Mutating a nanobody against a UvrB/UvrC motif-containing protein

The target was a UvrB/UvrC motif-containing protein from Amycolatopsis.

Target sequence, possibly a single domain: MPPCGPAVEIEALTSEIAEYRRRKEAAVDAQEYTQAALIRDKEKAVERRRSELIREWAATVDPVDLAEAVVSLREMVAILRRT

Starting nanobody sequence: QVQLQESGGGLVQAGGSLRLSCAASERTDSVFAMGWFRQGPGKEREFAAAITEVSSITYYADSVKGRFTISRDNDKNTVYLQMNSLKPDDTAVYYCAATTLPSIRGLYSRGGYNYWGQGTQVTVSS

A model of the two together, with the target as the first chain:
Amino acid sequence: MPPCGPAVEIEALTSEIAEYRRRKEAAVDAQEYTQAALIRDKEKAVERRRSELIREWAATVDPVDLAEAVVSLREMVAILRRT
Amino acid sequence: QVQLQESGGGLVQAGGSLRLSCAASERTDSVFAMGWFRQGPGKEREFAAAITEVSSITYYADSVKGRFTISRDNDKNTVYLQMNSLKPDDTAVYYCAATTLPSIRGLYSRGGYNYWGQGTQVTVSS
């Protein structure tokens, strides 16, 4: 199987980040501060990778196409709010 | 330092099932993902399956998708590969691997992993 595209990888890393945050909060709640610090370090490494991918993706996207996508999202949200 | 030990290999008839286990010798807190690779006779070591450590998101090679299932036991630092509907072409040495690098794309290549087990032989007879 070929590697996934950037959007798929960004989504997967976003899921990983959310779970690291949840586990970090649980460790803090349990007063396991050494474990929470380790989880935070791992979370930050994943965040850095996601940021790298987002920047690489943004560098390949035509600004006009990006602006059009934002407008389309706003239009879809407006429709959903009226229904 | 992570040391990996595979188990569960053996001889099985085509159409059969086998479950491989991979135990990590210490906590996997630094590990981002674990995976299984395989090397058939005269072939290069190739990706079979991977699972991320915290979200348990799974990835499969097309050749095993639908037949193999990777899973993990958080309490035991153990990853499993359930292999169903086995074919003679699945005959290979199966290697457990682990990576500390947070890259999804890297999970598909042997170069993306920095810890390896010694391998377990799976032989599927016709």

Nothing was measured at the bench; all structures and effects on binding were computed.

Step 1. The first mutation, I57T, was made in CDR2 of the starting nanobody, where Ile57 only grazed the target's Ala12, Ser15 and Glu16. The model flagged it as probably tighter than the start, so it became the reference, the best design so far and the base for further mutations. Thr57 formed a hydrogen bond to Glu16. Threonine is branched like isoleucine but carries a hydroxyl, which likely made it a better neighbour for a carboxylate.

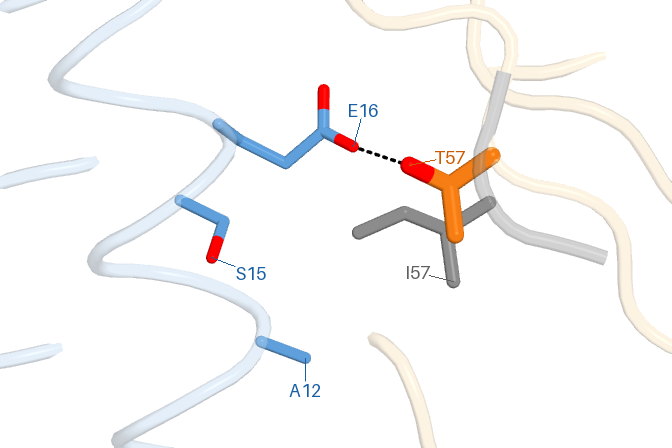
I57T beside the target's Ala12, Ser15 and Glu16, with the old side chain in gray, the new one in orange and target residues in blue. Only one of the repeated predictions is pictured each time, with dashes for its possible hydrogen bonds; the text follows the consensus of the predictions, so the two can differ.

Step 2. I104F changed a CDR3 isoleucine that rested against the target's Glu9, Ala12 and Leu13, with a backbone hydrogen bond to Glu9. Given this mutation, the model expected greatly diminished binding, and Ile104 stayed. The variant could not be placed reliably on the target, so there were no new contacts to read. A rigid aromatic ring may simply have been too bulky for this patch of helix.

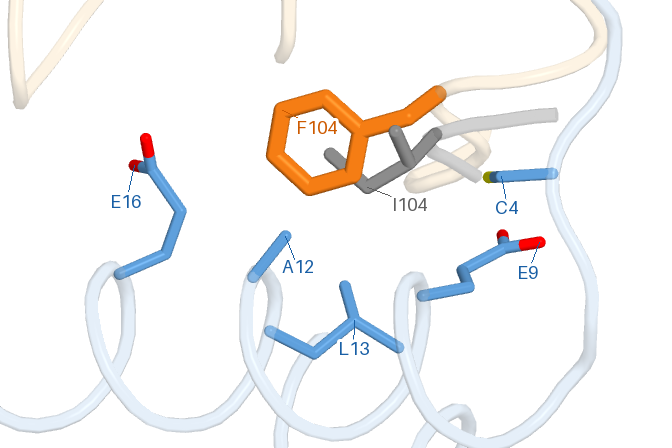
I104F with the target's Cys4, Glu9, Ala12, Leu13 and Glu16.

Step 3. Further along CDR3, Y108I replaced a tyrosine that lay against Pro2, in the target's N-terminal loop. The binder carrying it was predicted to underperform the reference and was set aside. Ile108 still touched Pro2, so the contacts did not explain the loss. One possibility is that an aromatic ring supported the shape of CDR3 better than a branched aliphatic side chain did.

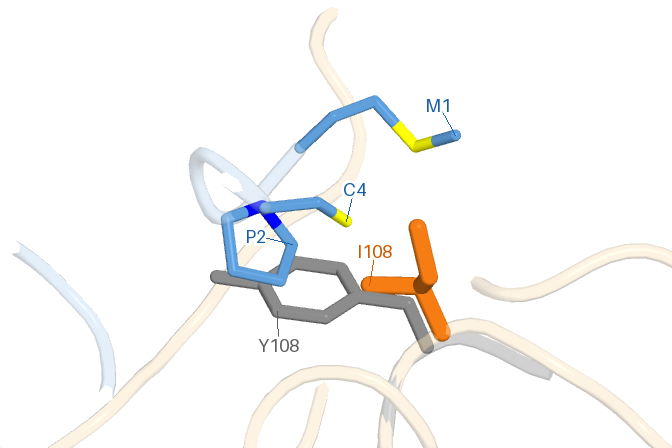
Y108I near the target's Met1, Pro2 and Cys4.

Step 4. S56G removed the side chain of a CDR2 serine that had no lasting contact with the target. It came out as probably indistinguishable from the reference in predicted binding, and Ser56 was retained. Gly56 did not engage the target either, which suggested that neither the hydroxyl nor extra backbone freedom mattered much here.

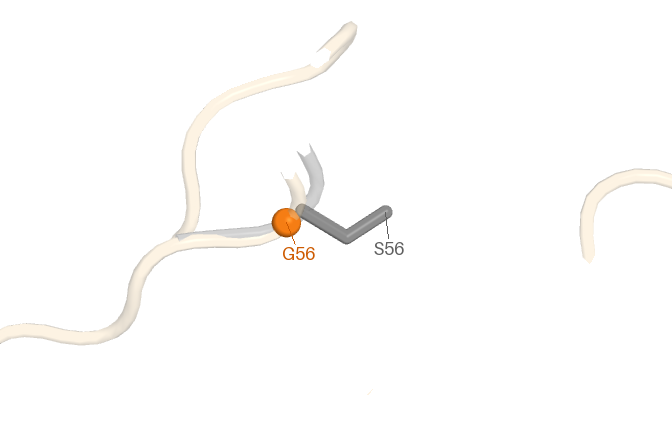
S56G, with no target residue near enough to be drawn.

Step 5. V54A+S55A altered two neighbours in CDR2. Val54 had leaned on the target's Glu19, Tyr20 and Arg23, with a backbone hydrogen bond to Arg23, while Ser55 had hydrogen-bonded to Glu16. With both mutations, binding was expected to improve, and the pair entered the reference. Ala54 kept the contacts with Glu19 and Tyr20 and the bond to Arg23, and Ala55 settled against Glu16, bonding to it through the backbone. The binder's Glu53 also gained a salt bridge and a backbone hydrogen bond to Arg23. Smaller side chains may have let the loop sit closer to the helix, though neither mutation could be credited alone.

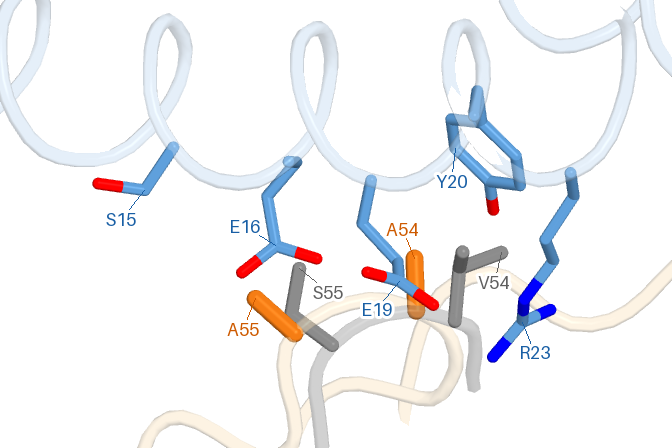
V54A+S55A with the target's Ser15, Glu16, Glu19, Tyr20 and Arg23.

Step 6. Y108F took the hydroxyl off the binder's Tyr108, which in the current reference had no consistent contact with the target. This variant matched the reference in modelled binding and was not adopted. Phe108 reached the target's Met1, to no apparent benefit. Together with step 3, this hinted that the ring was more useful than its hydroxyl.

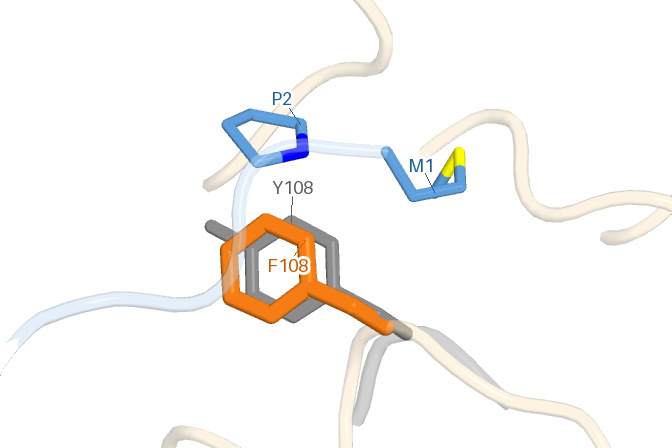
Y108F near the target's Met1 and Pro2.

Step 7. T52L+Y108W combined mutations in CDR2 and CDR3. Thr52 had pressed against the target's Glu16 and hydrogen-bonded to it, whereas Tyr108 had no steady partner. The model rated the pair as probably no different from the reference, and neither was kept. Leu52 touched Glu16 without a hydrogen bond, and Trp108 found no firm contact. Elsewhere in the binder, Thr57 lost its bond to Glu16, but Ala54 gained packing and a backbone bond there, and Ala55 met the target's Ser15. These gains and losses may have cancelled.

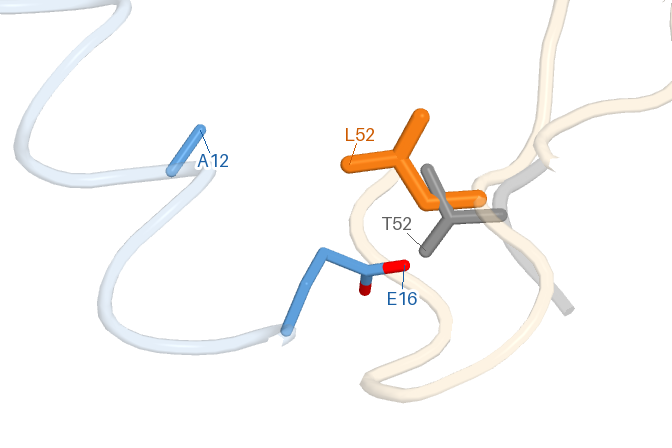
T52L beside the target's Ala12 and Glu16.

Step 8. R105D reversed a charge in CDR3, where Arg105 lay against the target's Pro3 and Glu9 and hydrogen-bonded to the backbone of Cys4. Binding was expected to be essentially unaltered, and Arg105 remained. Asp105 still touched Pro3 and made a backbone hydrogen bond to Glu9, although its negative charge sat close to that glutamate. Charge seemed to count for little here, perhaps because water screened it.

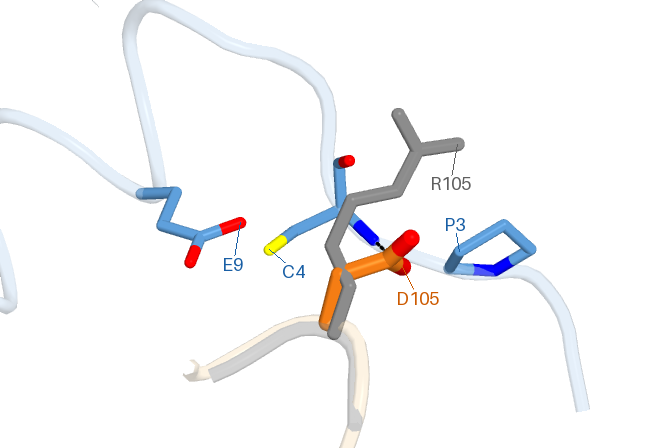
R105D with the target's Pro3, Cys4 and Glu9.

Step 9. T52V swapped a hydroxyl for a methyl on the binder's Thr52, a hydrogen-bond partner of the target's Glu16. The resulting binder was predicted to fall far short of the reference and was dropped. Val52 touched Glu16 but no longer bonded to it. The binder's Thr57 also lost its bond to Glu16, Ala55 its packing there, and Glu53 its backbone bond to Arg23, while Ala54 gained a backbone bond to Glu16. Losing the hydroxyl may have unsettled the loop, but that could not be the whole story, since leucine also lacks one and was tolerated alongside Y108W.

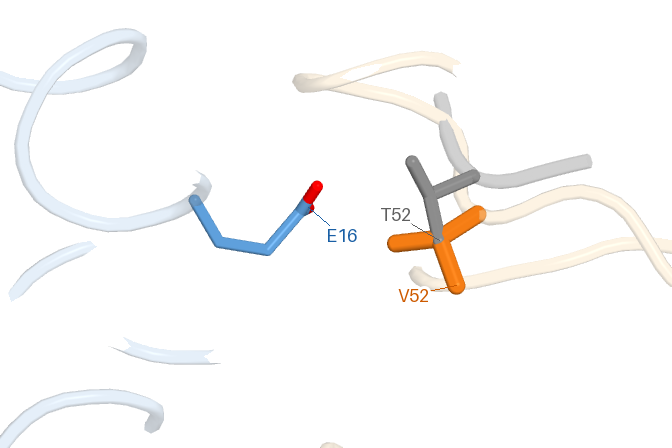
T52V next to the target's Glu16.

Step 10. In CDR1, F32L replaced a phenylalanine that contacted the target's Glu16 and Val46. The model flagged it as probably tighter, and it joined the reference. Leu32 nestled among the target's Tyr20, Lys42 and Val46. The binder's Glu53 gained a salt bridge to Lys42, and Ala54 gained packing and a backbone bond to Glu16. A smaller, more flexible hydrophobic side chain likely fitted this patch better. Ala55 lost its packing against Glu16 and Thr57 its hydrogen bond, so the bond from step 1 appeared to be dispensable.

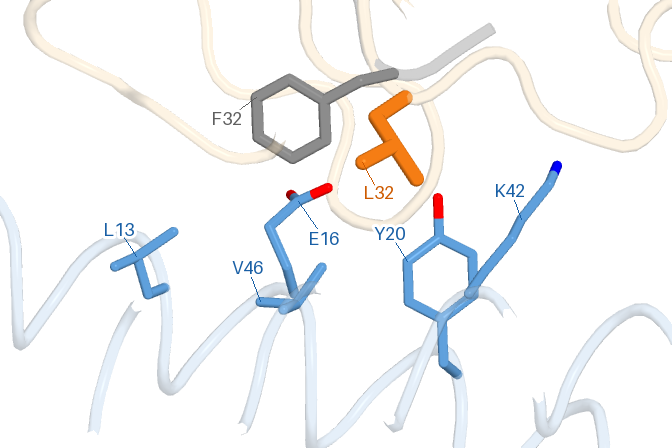
F32L among the target's Leu13, Glu16, Tyr20, Lys42 and Val46.

Step 11. R105K exchanged one positive side chain for another. The binder's Arg105 now touched the target's Pro3 and Glu9, with a backbone hydrogen bond to Glu9. Given lysine, the model expected about the same binding, and the reference stood. Lys105 kept only the backbone bond, implying that the arginine's packing contributed little.

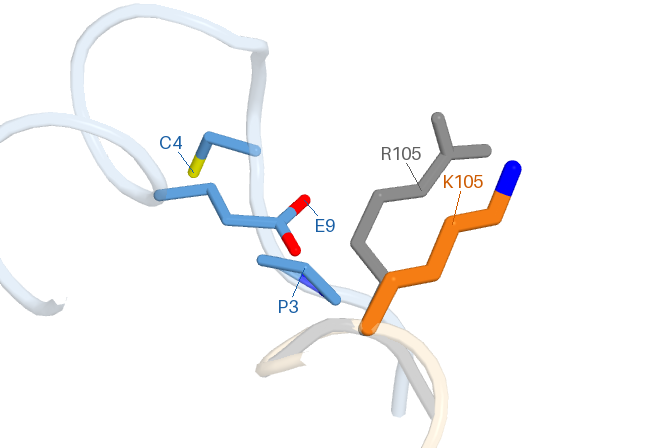
R105K with the target's Pro3, Cys4 and Glu9.

Step 12. R105E put a glutamate in place of the same arginine, next to the target's Pro3 and Glu9. This binder was computed to be on a par with the reference and was not carried forward. Glu105 lost the packing and the backbone bond, and brought a like charge near Glu9. With aspartate, lysine and glutamate all tolerated, the position looked peripheral.

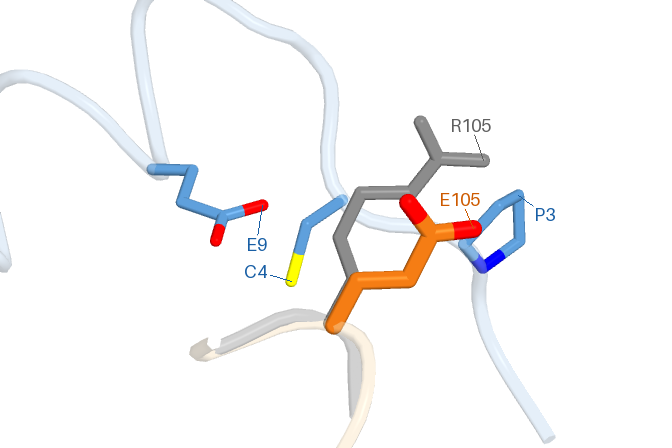
R105E beside the target's Pro3, Cys4 and Glu9.

Step 13. A54Y introduced an aromatic ring into CDR2, where Ala54 sat against the target's Glu16, Glu19 and Tyr20 and made backbone hydrogen bonds to Glu16 and Arg23. The model marked it as probably far looser, and Ala54 stayed. Tyr54 contacted the target's Tyr20, Arg23 and Ile39, but the backbone bonds vanished. The binder's Glu53 lost its salt bridge and backbone bond to Arg23, and Leu32 came off Val46. The ring probably pushed the loop out of position, and new contacts elsewhere, including a restored bond from Thr57 to Glu16, did not compensate.

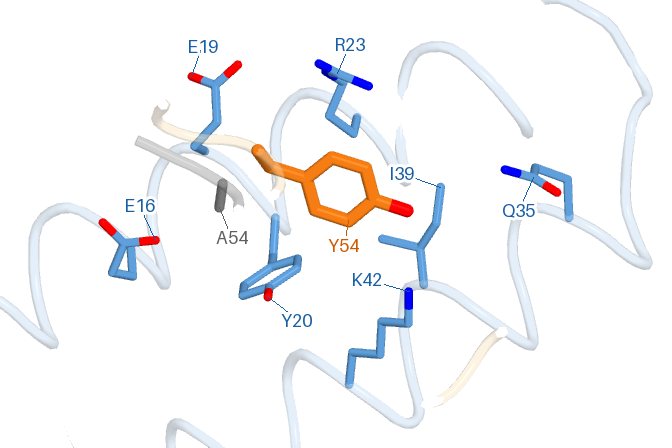
A54Y with the target's Glu16, Glu19, Tyr20, Arg23, Gln35, Ile39 and Lys42.

Step 14. D29S removed a charge from CDR1, where Asp29 touched the target's Leu38 and bonded through its backbone to Lys42. Predicted binding was about unchanged, so Asp29 was retained. Ser29 gave up Leu38 but preserved the bond to Lys42, as might be expected for an interaction made by the main chain.

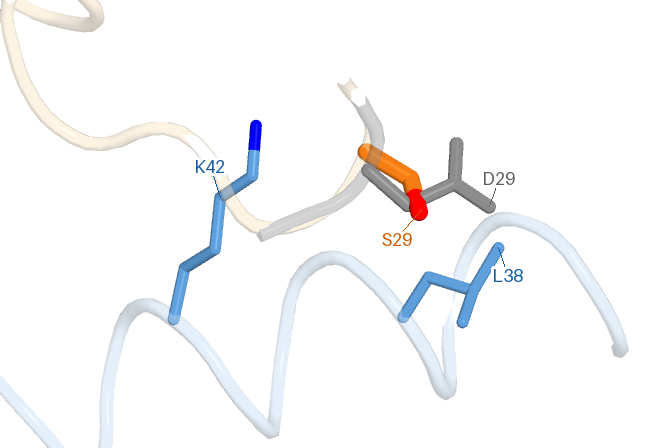
D29S near the target's Leu38 and Lys42.

Step 15. Next door, T28Y enlarged a binder threonine that merely brushed the target's Lys42. The variant equalled the reference in modelled binding and was left behind. Tyr28 likewise only skimmed Lys42, so the extra bulk apparently found little to grip or collide with.

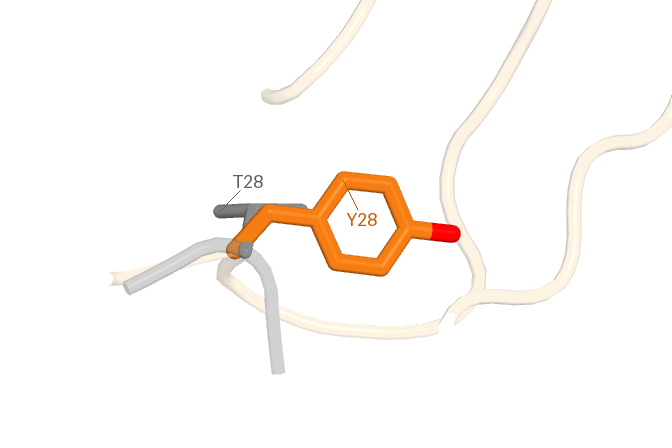
T28Y, with no target residue close enough to appear.

Step 16. T28K+T52N changed both the binder's Thr28, at the fringe of the target's Lys42, and its Thr52, hydrogen-bonded to Glu16. The pair was flagged as probably looser in predicted binding and was discarded. Lys28 had no stable contact, and Asn52 scarcely reached Glu16. The binder's Ala54 traded its backbone bond to Glu16 for one to Tyr20, while Leu32 lost contact with Val46 and Ala55 with Ser15. A poor fit of asparagine at Glu16 was a plausible cause, but the two mutations were not tested separately.

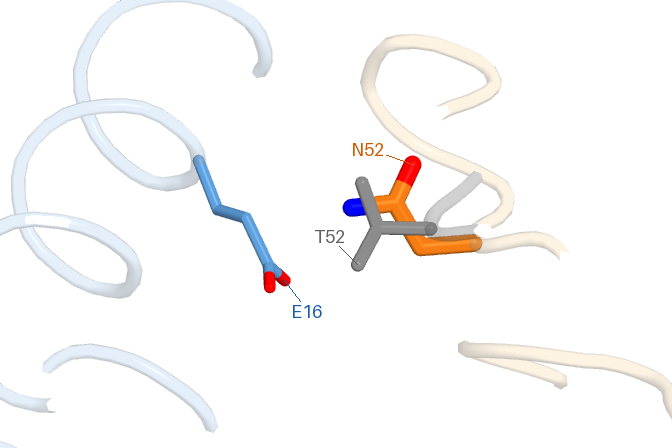
T52N next to the target's Glu16.

Step 17. L32W+S103P paired mutations in CDR1 and CDR3. Leu32 had rested among the target's Tyr20, Lys42 and Val46, and Ser103 had made glancing contact with Glu9 and Arg49. Given both, the model expected sharply diminished binding, and the reference held. Trp32 added the target's Ala45 to its contacts and Pro103 met Arg49. However, the binder's Glu53 and Ala54 lost their backbone bonds to Arg23, and Pro102 left Ala45. Tryptophan may have wedged the surfaces apart, or proline may have strained CDR3; this step could not distinguish the two.

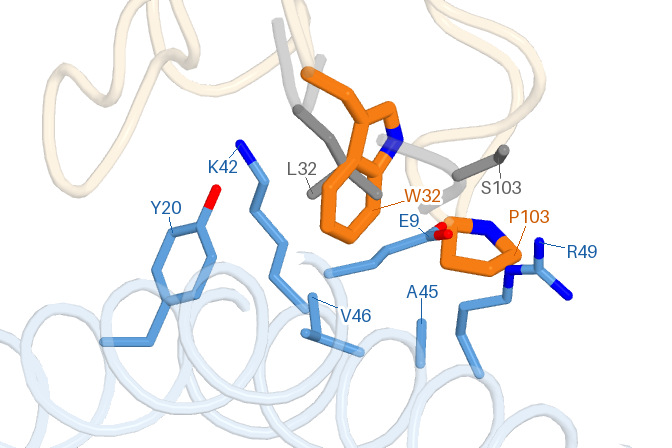
L32W+S103P with the target's Glu9, Tyr20, Lys42, Ala45, Val46 and Arg49.

The best design overall was the reference established in step 10, carrying F32L+V54A+S55A+I57T. It was predicted to bind far better than the starting nanobody, and its interface was modelled with confidence.

Final sequence: QVQLQESGGGLVQAGGSLRLSCAASERTDSVLAMGWFRQGPGKEREFAAAITEAASTTYYADSVKGRFTISRDNDKNTVYLQMNSLKPDDTAVYYCAATTLPSIRGLYSRGGYNYWGQGTQVTVSS

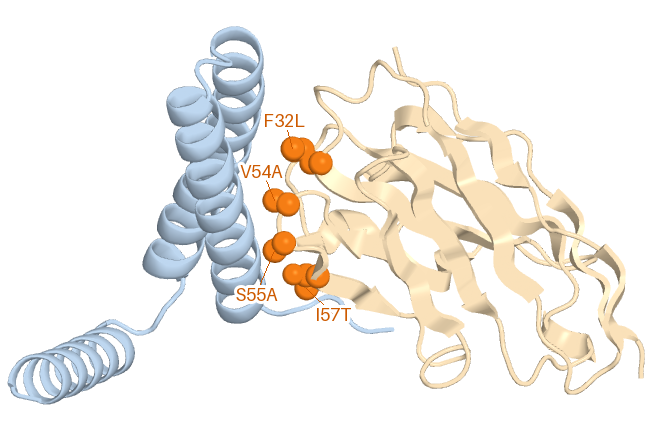
The final complex, with the target in pale blue, the binder in pale orange and the side chains that differ from the start as orange spheres.

The predictions favored a binder whose CDR2 lay close along the target helix bearing Glu16, Tyr20 and Arg23. That meant threonine at binder position 52 to hydrogen-bond with Glu16, and alanines at 54 and 55, where the backbone made the polar contacts. Threonine was preferred to isoleucine at 57. The binder's Glu53, never mutated, formed salt bridges with the target's Arg23 and Lys42.

On the hydrophobic patches, the predictions favored medium-sized aliphatic side chains: leucine at binder position 32 against the target's Tyr20, Lys42 and Val46, and isoleucine at 104 against Ala12 and Leu13. The binder's Pro102, also untested, covered the target's Ala45, Val46 and Arg49. An aromatic residue suited binder position 108, while single mutations at 28, 29 and 105 made little difference.

The changes to avoid, judging by the largest predicted losses, were aromatic rings at binder positions 54 or 104, valine at 52, and tryptophan at 32 combined with proline at 103. Against this target, every predicted gain came with smaller side chains.